Substitutions in a Minibinder Against a Bacterial TPR Domain Protein

The target is a TPR domain protein from bacteria; the sequence shown may be one domain of it.

Target sequence: MAETSEISGSLIPLARREAMILLEAGYLWLDMGQFDKAREVFAGAVVLMPRSEVPQLAMGSLEFAQGRHDKALQAYRAAQRLAPQSALPRAHVGEALLFMGKVPEALKELKAAMELEPEGDGARLAQSLLEAKEAGALPPPSARR

Starting binder sequence: MKMSKKEAIKLLKIALKLHLKIAKLARKLAKSKDSGEKKSIIKSIRKKLKIPLAIVDAFEENKDYVDEDKFDKIFEEVFDD

The two are predicted to dock like this:
Amino acid sequence: MAETSEISGSLIPLARREAMILLEAGYLWLDMGQFDKAREVFAGAVVLMPRSEVPQLAMGSLEFAQGRHDKALQAYRAAQRLAPQSALPRAHVGEALLFMGKVPEALKELKAAMELEPEGDGARLAQSLLEAKEAGALPPPSARR
Amino acid sequence: MKMSKKEAIKLLKIALKLHLKIAKLARKLAKSKDSGEKKSIIKSIRKKLKIPLAIVDAFEENKDYVDEDKFDKIFEEVFDD
């Protein structure tokens, strides 16, 4: 039953498993440093699943991996608008802001992520970022003034 | 039936390249204004989606037969073109 679940509001009828495999293909290209190919796959995923925050998070991760934190922030905020009660987009918004040096705003987002889903992946990411910031272990903010 | 390392690498490359084609078709579909063209593109995407699904099913069916270290190496080699 779950394997035949369809993605809500997809451009074509699309099973959840088909969507997951497509996104995994994009992440595999990304892991190999094939940014153009990863972008192509994720851009297709965004178009196929316009109501899902997941392709937007993937696109944000792609931008973040390239050090393009402002573009990552744009994608993460798009994911947040699509899933406002999900901690993971908020944690990623906070992450991008933190790497851009926008510390007060980042801390607000990270705290909100931990409050939304205290036991979820978003809260774990947010907690890890807060601990790294406090310990002085984060890389310097992006140099784009 | 056991899958050779060379066959597994070939199947992974096919699946990854098919998803690039699917992504391009999806963007073309979103921009299309012709009803006949849309129907053709949808059919092509649906057809191409079946192949990566079948490849993943084949890997899952062979998981009990494949050393996980070998699988990780196959995975790395697919992307060393």

Every structure and every binding outcome described here is computed by a model; none has been measured.

The first mutant carries L20->E and A30->R, both in the binder's helix 1. In the starting design, L20 packs against target residues W29, K37, E40 and V41, while A30 only grazes L11 and V47. With L20->E and A30->R, the overall complex is predicted to be much more loosely bound. The model finds no dependable placement for either new side chain. A likely factor is that E20 puts a negative charge where an oily side chain sat, close to the target's own acidic E40, but the pair was not separated. The starting design remains the incumbent.

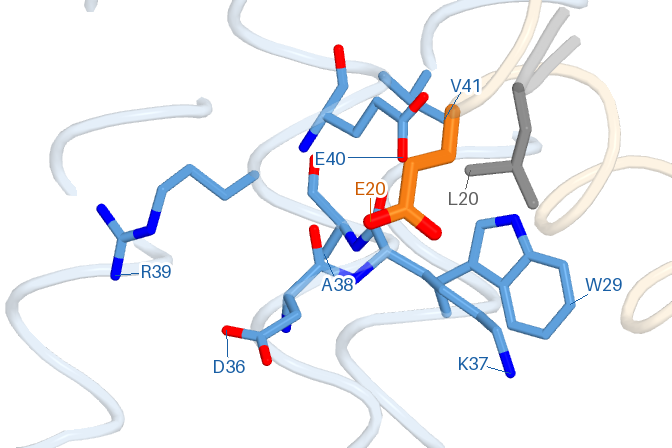
Close-up of L20->E laid onto the earlier design's pose, with the old side chain gray, the new one orange and target residues including W29, K37, E40 and V41 blue. The close-ups each come from a single predicted structure, whose polar contacts are dashed; some don't hold up in repeat predictions, and the text doesn't count them.

The next mutant combines L16->I and A23->K, again in helix 1. L16 packs against the target's A25, L28 and W29, and A23 sits against E40 and V41. Introducing L16->I and A23->K into the binder is predicted to lower its affinity for the target by a wide margin. Neither new residue is placed with confidence. Lysine is far bulkier than alanine, so crowding at position 23 is a plausible cause, even with E40 nearby to offer an opposite charge. The incumbent stands.

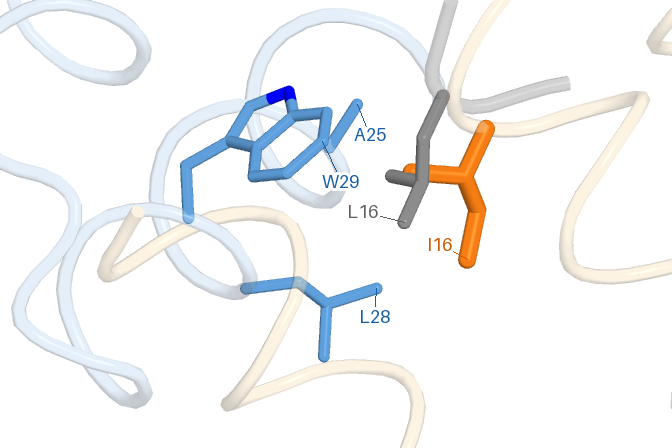
Close-up of L16->I laid onto the earlier design's pose, with target residues A25, L28 and W29.

Another mutant pairs A26->S in helix 1 with I45->L in helix 2. A26 packs against the target's L48, and I45 against its I12. With the incumbent as the baseline, A26->S and I45->L are predicted to keep affinity for the target at about the same level. S26 still meets L48 and L45 still meets I12. Both substitutions are modest in size, which probably explains why little changes. The incumbent is retained.

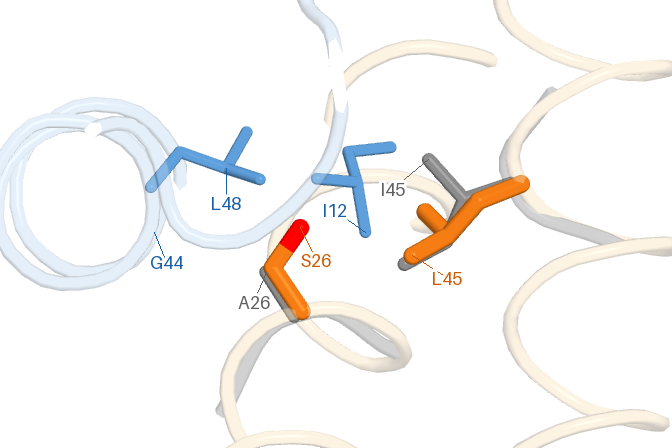
Close-up of A26->S and I45->L, with target residues I12, G44 and L48.

The following mutant has H19->F in helix 1 and V56->L in helix 2. H19 packs against the target's I21, L22 and A25, and V56 against I21. With H19->F and V56->L, the overall complex is predicted to be far more loosely bound. Yet F19 touches the same target residues as H19 did, L56 adds R17 to I21, and the binder's L53 gains E18. The contacts therefore do not explain the large loss. The incumbent does not change.

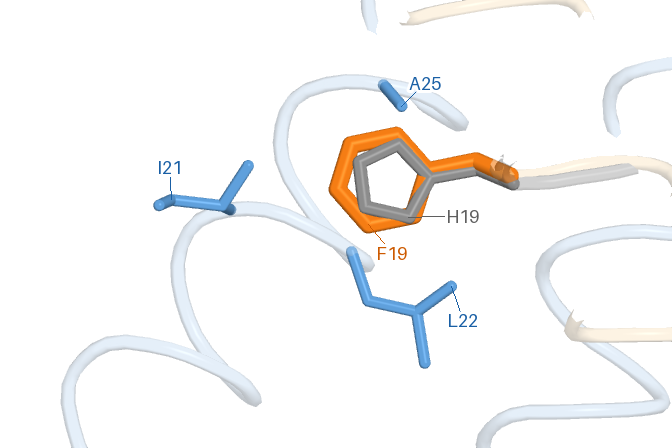
Close-up of H19->F, with target residues I21, L22 and A25.

The next mutant joins L20->M to A23->R in helix 1. As before, L20 lies against the target's W29, K37, E40 and V41, and A23 against E40 and V41. Introducing L20->M and A23->R into the binder is predicted to lower its affinity for the target severely. The model cannot settle either side chain. Methionine is oily like leucine, so the long arginine replacing a small alanine is the likelier problem, though the two were not tested apart. The incumbent is kept.

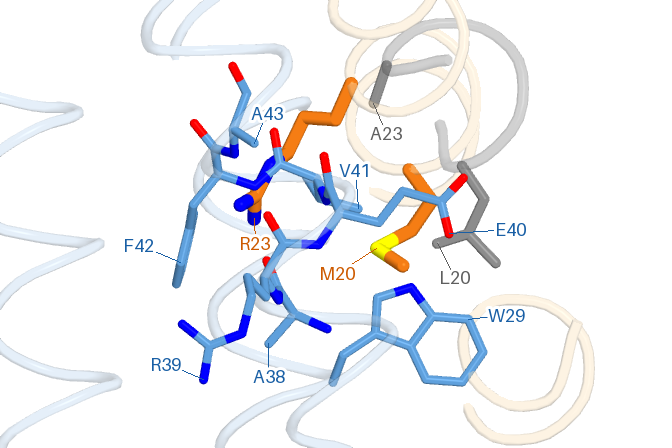
Close-up of A23->R and L20->M laid onto the earlier design's pose, with target residues including W29, E40 and V41.

A triple mutant carries I22->V and K24->Q in helix 1 and F75->L in helix 3. I22 makes only light contact with the target's L48, K24 forms a salt bridge with E40, and F75 packs against L28. With the incumbent as the baseline, I22->V, K24->Q and F75->L are predicted to leave affinity for the target roughly at baseline. V22 and L75 keep the old contacts, and Q24 exchanges the salt bridge for a hydrogen bond to E40. A polar partner for E40 may be enough at position 24. The incumbent stays in place.

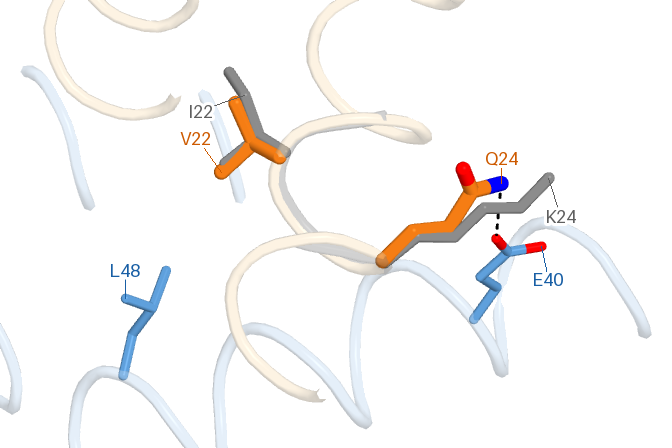
Close-up of K24->Q and I22->V, with target residues E40 and L48.

The next mutant combines L20->V in helix 1 with I42->K in helix 2. L20 packs against the target's W29, K37, E40 and V41, and I42 against I12. With L20->V and I42->K, the overall complex is predicted to be more tightly bound. V20 keeps W29, K37 and E40 but gives up V41, K42 still rests on I12, and the backbone of the binder's L16 gains a hydrogen bond to W29. That added bond may contribute, but the share of each substitution is unknown. This mutant becomes the incumbent, so V20 and K42 are carried forward.

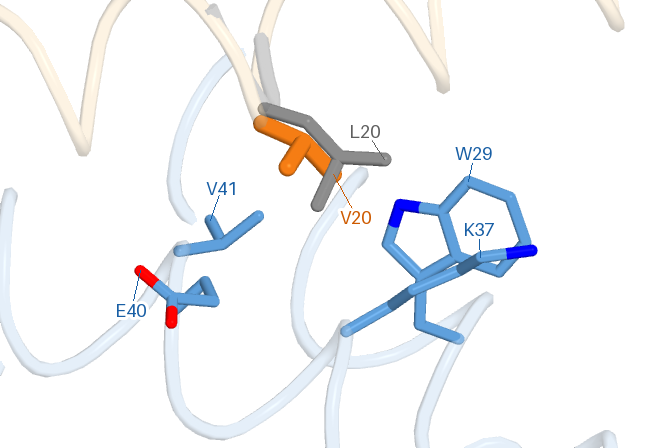
Close-up of L20->V, with target residues W29, K37, E40 and V41.

A further mutant sets L16->I, H19->V and A30->P into helix 1. L16 packs against the target's A25, L28 and W29 and bonds to W29 through its backbone; H19 covers I21, L22 and A25; A30 touches V47. Introducing L16->I, H19->V and A30->P into the binder is predicted to lower its affinity for the target. I16 and P30 retain their contacts, V19 trades I21 for V41, and L49 in helix 2 loses E18. Proline generally disfavors the interior of a helix, which may matter here, but the contacts leave the cause open. The incumbent is unchanged.

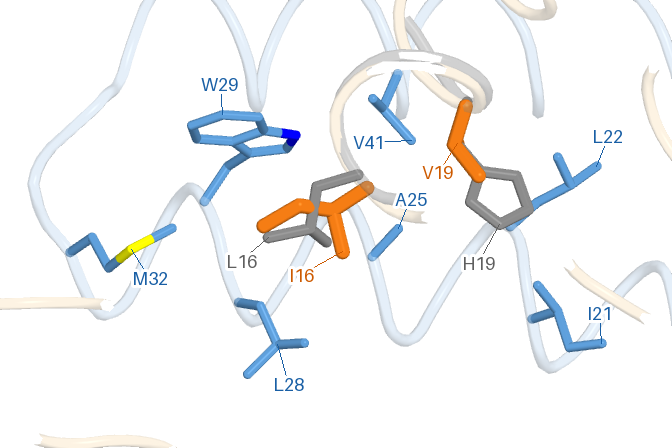
Close-up of L16->I and H19->V, with target residues including I21, L22, A25, L28, W29 and V41.

The next mutant has A23->Q in helix 1 with V56->H and E60->M in helix 2. A23 now packs against the target's V41, V56 against I21, and E60 forms a salt bridge with R17. With the incumbent as the baseline, A23->Q, V56->H and E60->M are predicted to lower affinity for the target drastically. None of the new side chains is confidently placed. Methionine cannot replace the acid's charge opposite R17, and glutamine is again larger than alanine at position 23; either could be responsible. The incumbent holds.

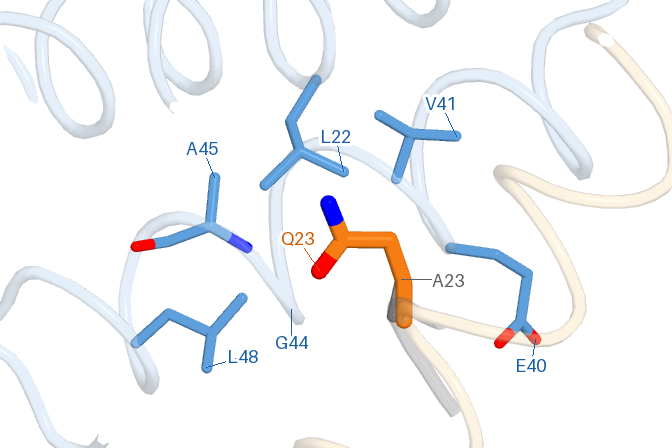
Close-up of A23->Q, with target residues including E40, V41, G44 and L48.

Another mutant enlarges two side chains: L29->F in helix 1 and F75->W in helix 3. L29 packs against the target's L11, and F75 against L28 and M32. With L29->F and F75->W, the overall complex is predicted to be more loosely bound. F29 reaches I12 as well as L11, but W75 keeps only L28, and the binder's A30 loses V47. The added bulk may disturb the fit around it, though which substitution does so is unclear. The incumbent remains.

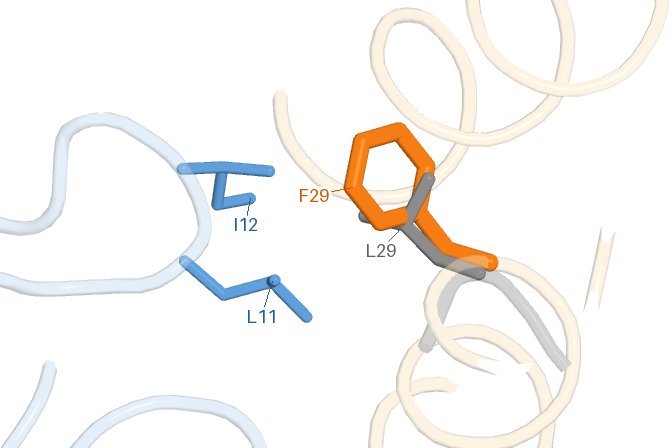
Close-up of L29->F, with target residues L11 and I12.

The next mutant brings together A8->R in helix 1 and L53->V in helix 2. A8 has no steady contact with the target, while L53 packs against R17. Introducing A8->R and L53->V into the binder is predicted to raise its affinity for the target. R8 still makes no steady contact, and V53 lies only lightly against R17, E18 and I21. These contacts do not account for the gain, nor show which substitution brings it. The mutant is the new incumbent, and R8 and V53 are carried forward.

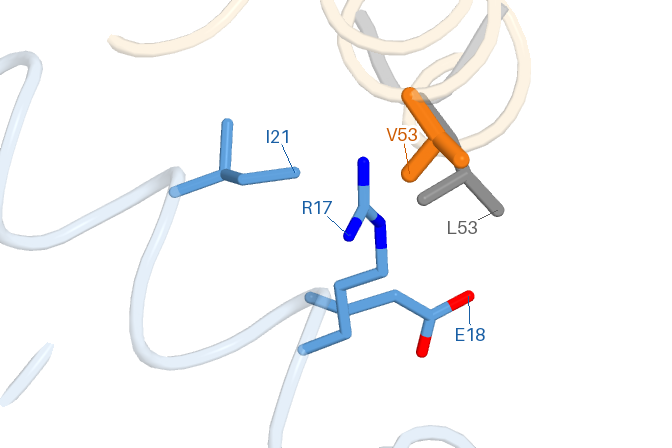
Close-up of L53->V, with target residues R17, E18 and I21.

The following mutant pairs R27->V in helix 1 with R46->Q in helix 2. R27 forms a salt bridge with the target's E40 and packs against A43 and V47; R46 forms a salt bridge with E18 and hydrogen-bonds through its side chain to the backbone of P13. With the incumbent as the baseline, R27->V and R46->Q are predicted to lower affinity for the target. V27 just brushes G44 and V47, and Q46 keeps only packing on P13. The binder's K24 picks up a salt bridge with E40, apparently without making up for the lost charge pairs. The incumbent is kept.

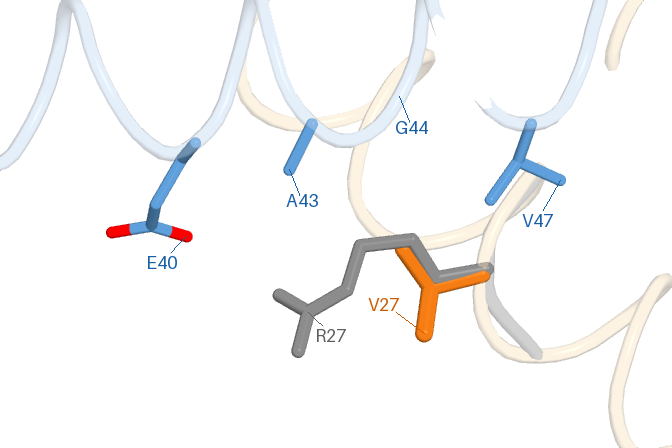
Close-up of R27->V, with target residues E40, A43, G44 and V47.

R46->Q appears again in the next mutant, now beside K6->D in helix 1. K6 has no steady target contact, and R46 has the E18 and P13 interactions just described. With K6->D and R46->Q, the overall complex is predicted to be about as tightly bound as before. Q46 makes slight contact with I12 and P13, while the binder's K50 forms a salt bridge with E18 and K42 packs against P13. K50 may stand in for the missing arginine. The result also suggests that R27->V was the costlier half of the previous mutant. The incumbent stays.

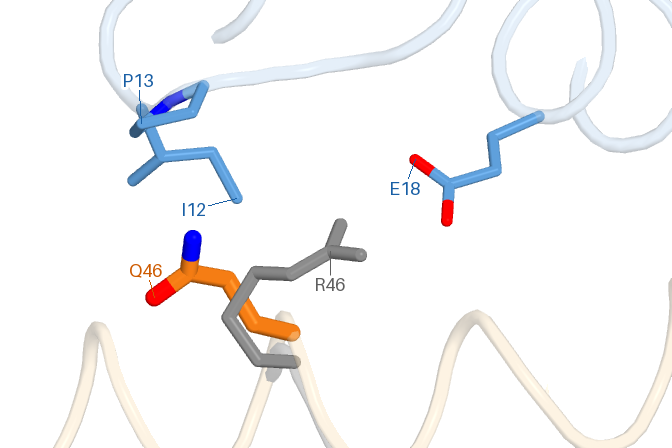
Close-up of R46->Q, with target residues I12, P13 and E18.

The next mutant carries H19->A in helix 1 and E60->D in helix 2. H19 packs against the target's I21, L22 and A25, and E60 forms a salt bridge with R17. Introducing H19->A and E60->D into the binder is predicted to keep its affinity for the target about the same. A19 only skims L22, A25 and V41, D60 preserves the salt bridge, and F71 and F75 in helix 3 gain M32. Keeping the negative charge at position 60 probably helps. The incumbent is not replaced.

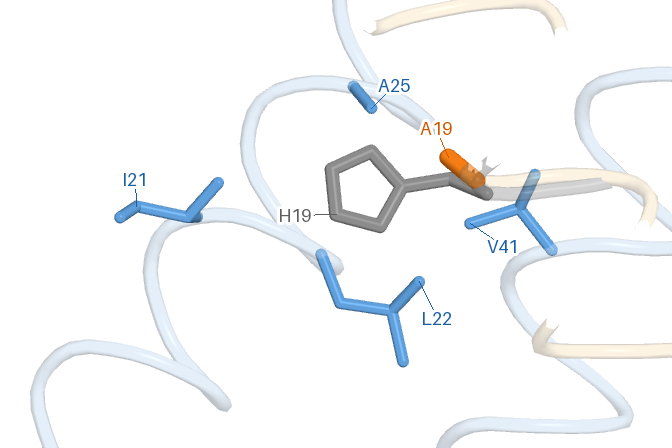
Close-up of H19->A, with target residues I21, L22, A25 and V41.

A triple mutant places A15->W, H19->A and A23->G in helix 1. A15 has no steady target contact, H19 covers I21, L22 and A25, and A23 packs against V41. With the incumbent as the baseline, A15->W, H19->A and A23->G are predicted to raise affinity for the target. W15 packs against I21, E24, A25 and L28 and hydrogen-bonds through its side chain to the backbone of I21. A19 rests on V41, and G23 lightly meets E40 and G44. Elsewhere, the binder's I22 gains L22, A26 gains G44 and F75 gains M32. The broad aromatic W15 is a likely contributor, taking over surface that H19 had covered, but it was not tested alone. This mutant becomes the incumbent, with W15, A19 and G23 carried forward.

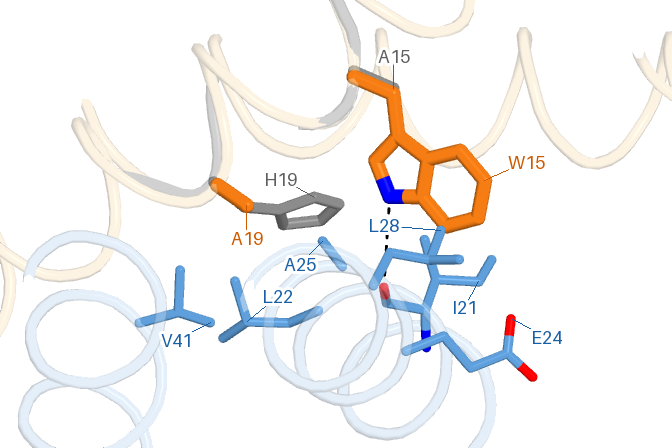
Close-up of H19->A and A15->W, with target residues I21, L22, E24, A25, L28 and V41.

The next mutant has A19->L and V20->W in helix 1. A19 packs against the target's V41, and V20 against W29, K37 and E40. With A19->L and V20->W, the overall complex is predicted to be more loosely bound. L19 moves onto I21, L22 and A25, and W20 keeps the contacts of V20. However, W15 loses its hydrogen bond to I21, I22 loses L22 and V53 loses I21, despite new packing by R27 on E40 and R46 on P13. Added bulk beside W15 may be displacing it. The incumbent is retained.

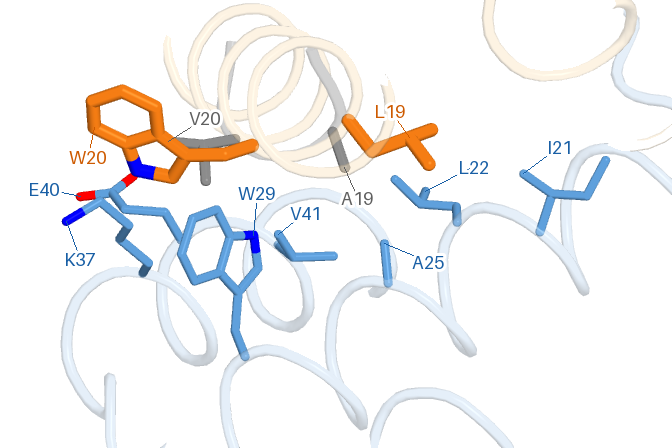
Close-up of V20->W and A19->L, with target residues including I21, L22, A25, W29, K37, E40 and V41.

The best design overall is therefore the mutant that introduced W15, A19 and G23, which also carries R8, V20, K42 and V53. It is predicted to bind far better than the starting design.

Best binder sequence: MKMSKKERIKLLKIWLKLAVKIGKLARKLAKSKDSGEKKSIKKSIRKKLKIPVAIVDAFEENKDYVDEDKFDKIFEEVFDD

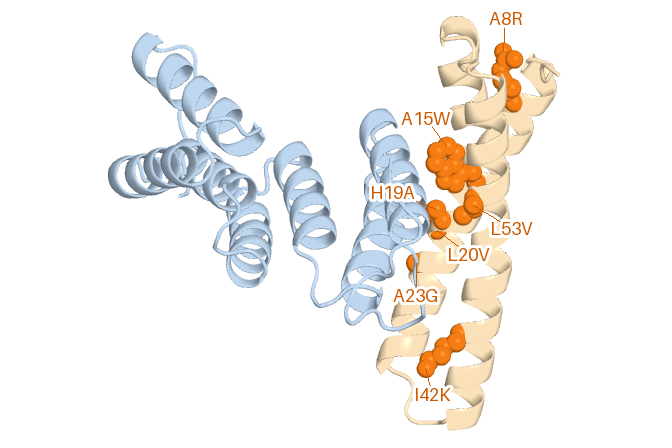
The whole final complex, with the target pale blue, the binder pale orange and the side chains that differ from the start shown as orange spheres.

The predictions favor a binder whose helix 1 lays oily side chains along the target's I21, A25, L28 and W29. Position 16 suits leucine, position 20 a mid-sized oily residue such as valine, and position 15 a tryptophan, with a small alanine beside it at 19. Position 23 seems to need a very small residue: every mutant with lysine, arginine or glutamine there does far worse, though always alongside other substitutions.

Charge matters at the edges. The target's E40 favors an arginine at binder position 27, while position 24 tolerates lysine or glutamine. The target's R17 favors acids at 57 and 60, where aspartate serves as well as glutamate in the one pair tried. Arginine at 46 suits E18 and P13 but looks replaceable. In helix 2, lysine at 42 and valine at 53 belong to improved designs, without proof that either is the cause. In helix 3, oily residues at 71, 75 and 79 cover M32 and W29, and leucine is tolerated at 75.

What the predictions advise against is an acid at position 20, bulk at 23, and the loss of charge at 27 or 60. They also caution that keeping or adding contacts is no guarantee: phenylalanine at 19 and tryptophan at 20 both hold their target contacts in mutants that fare worse.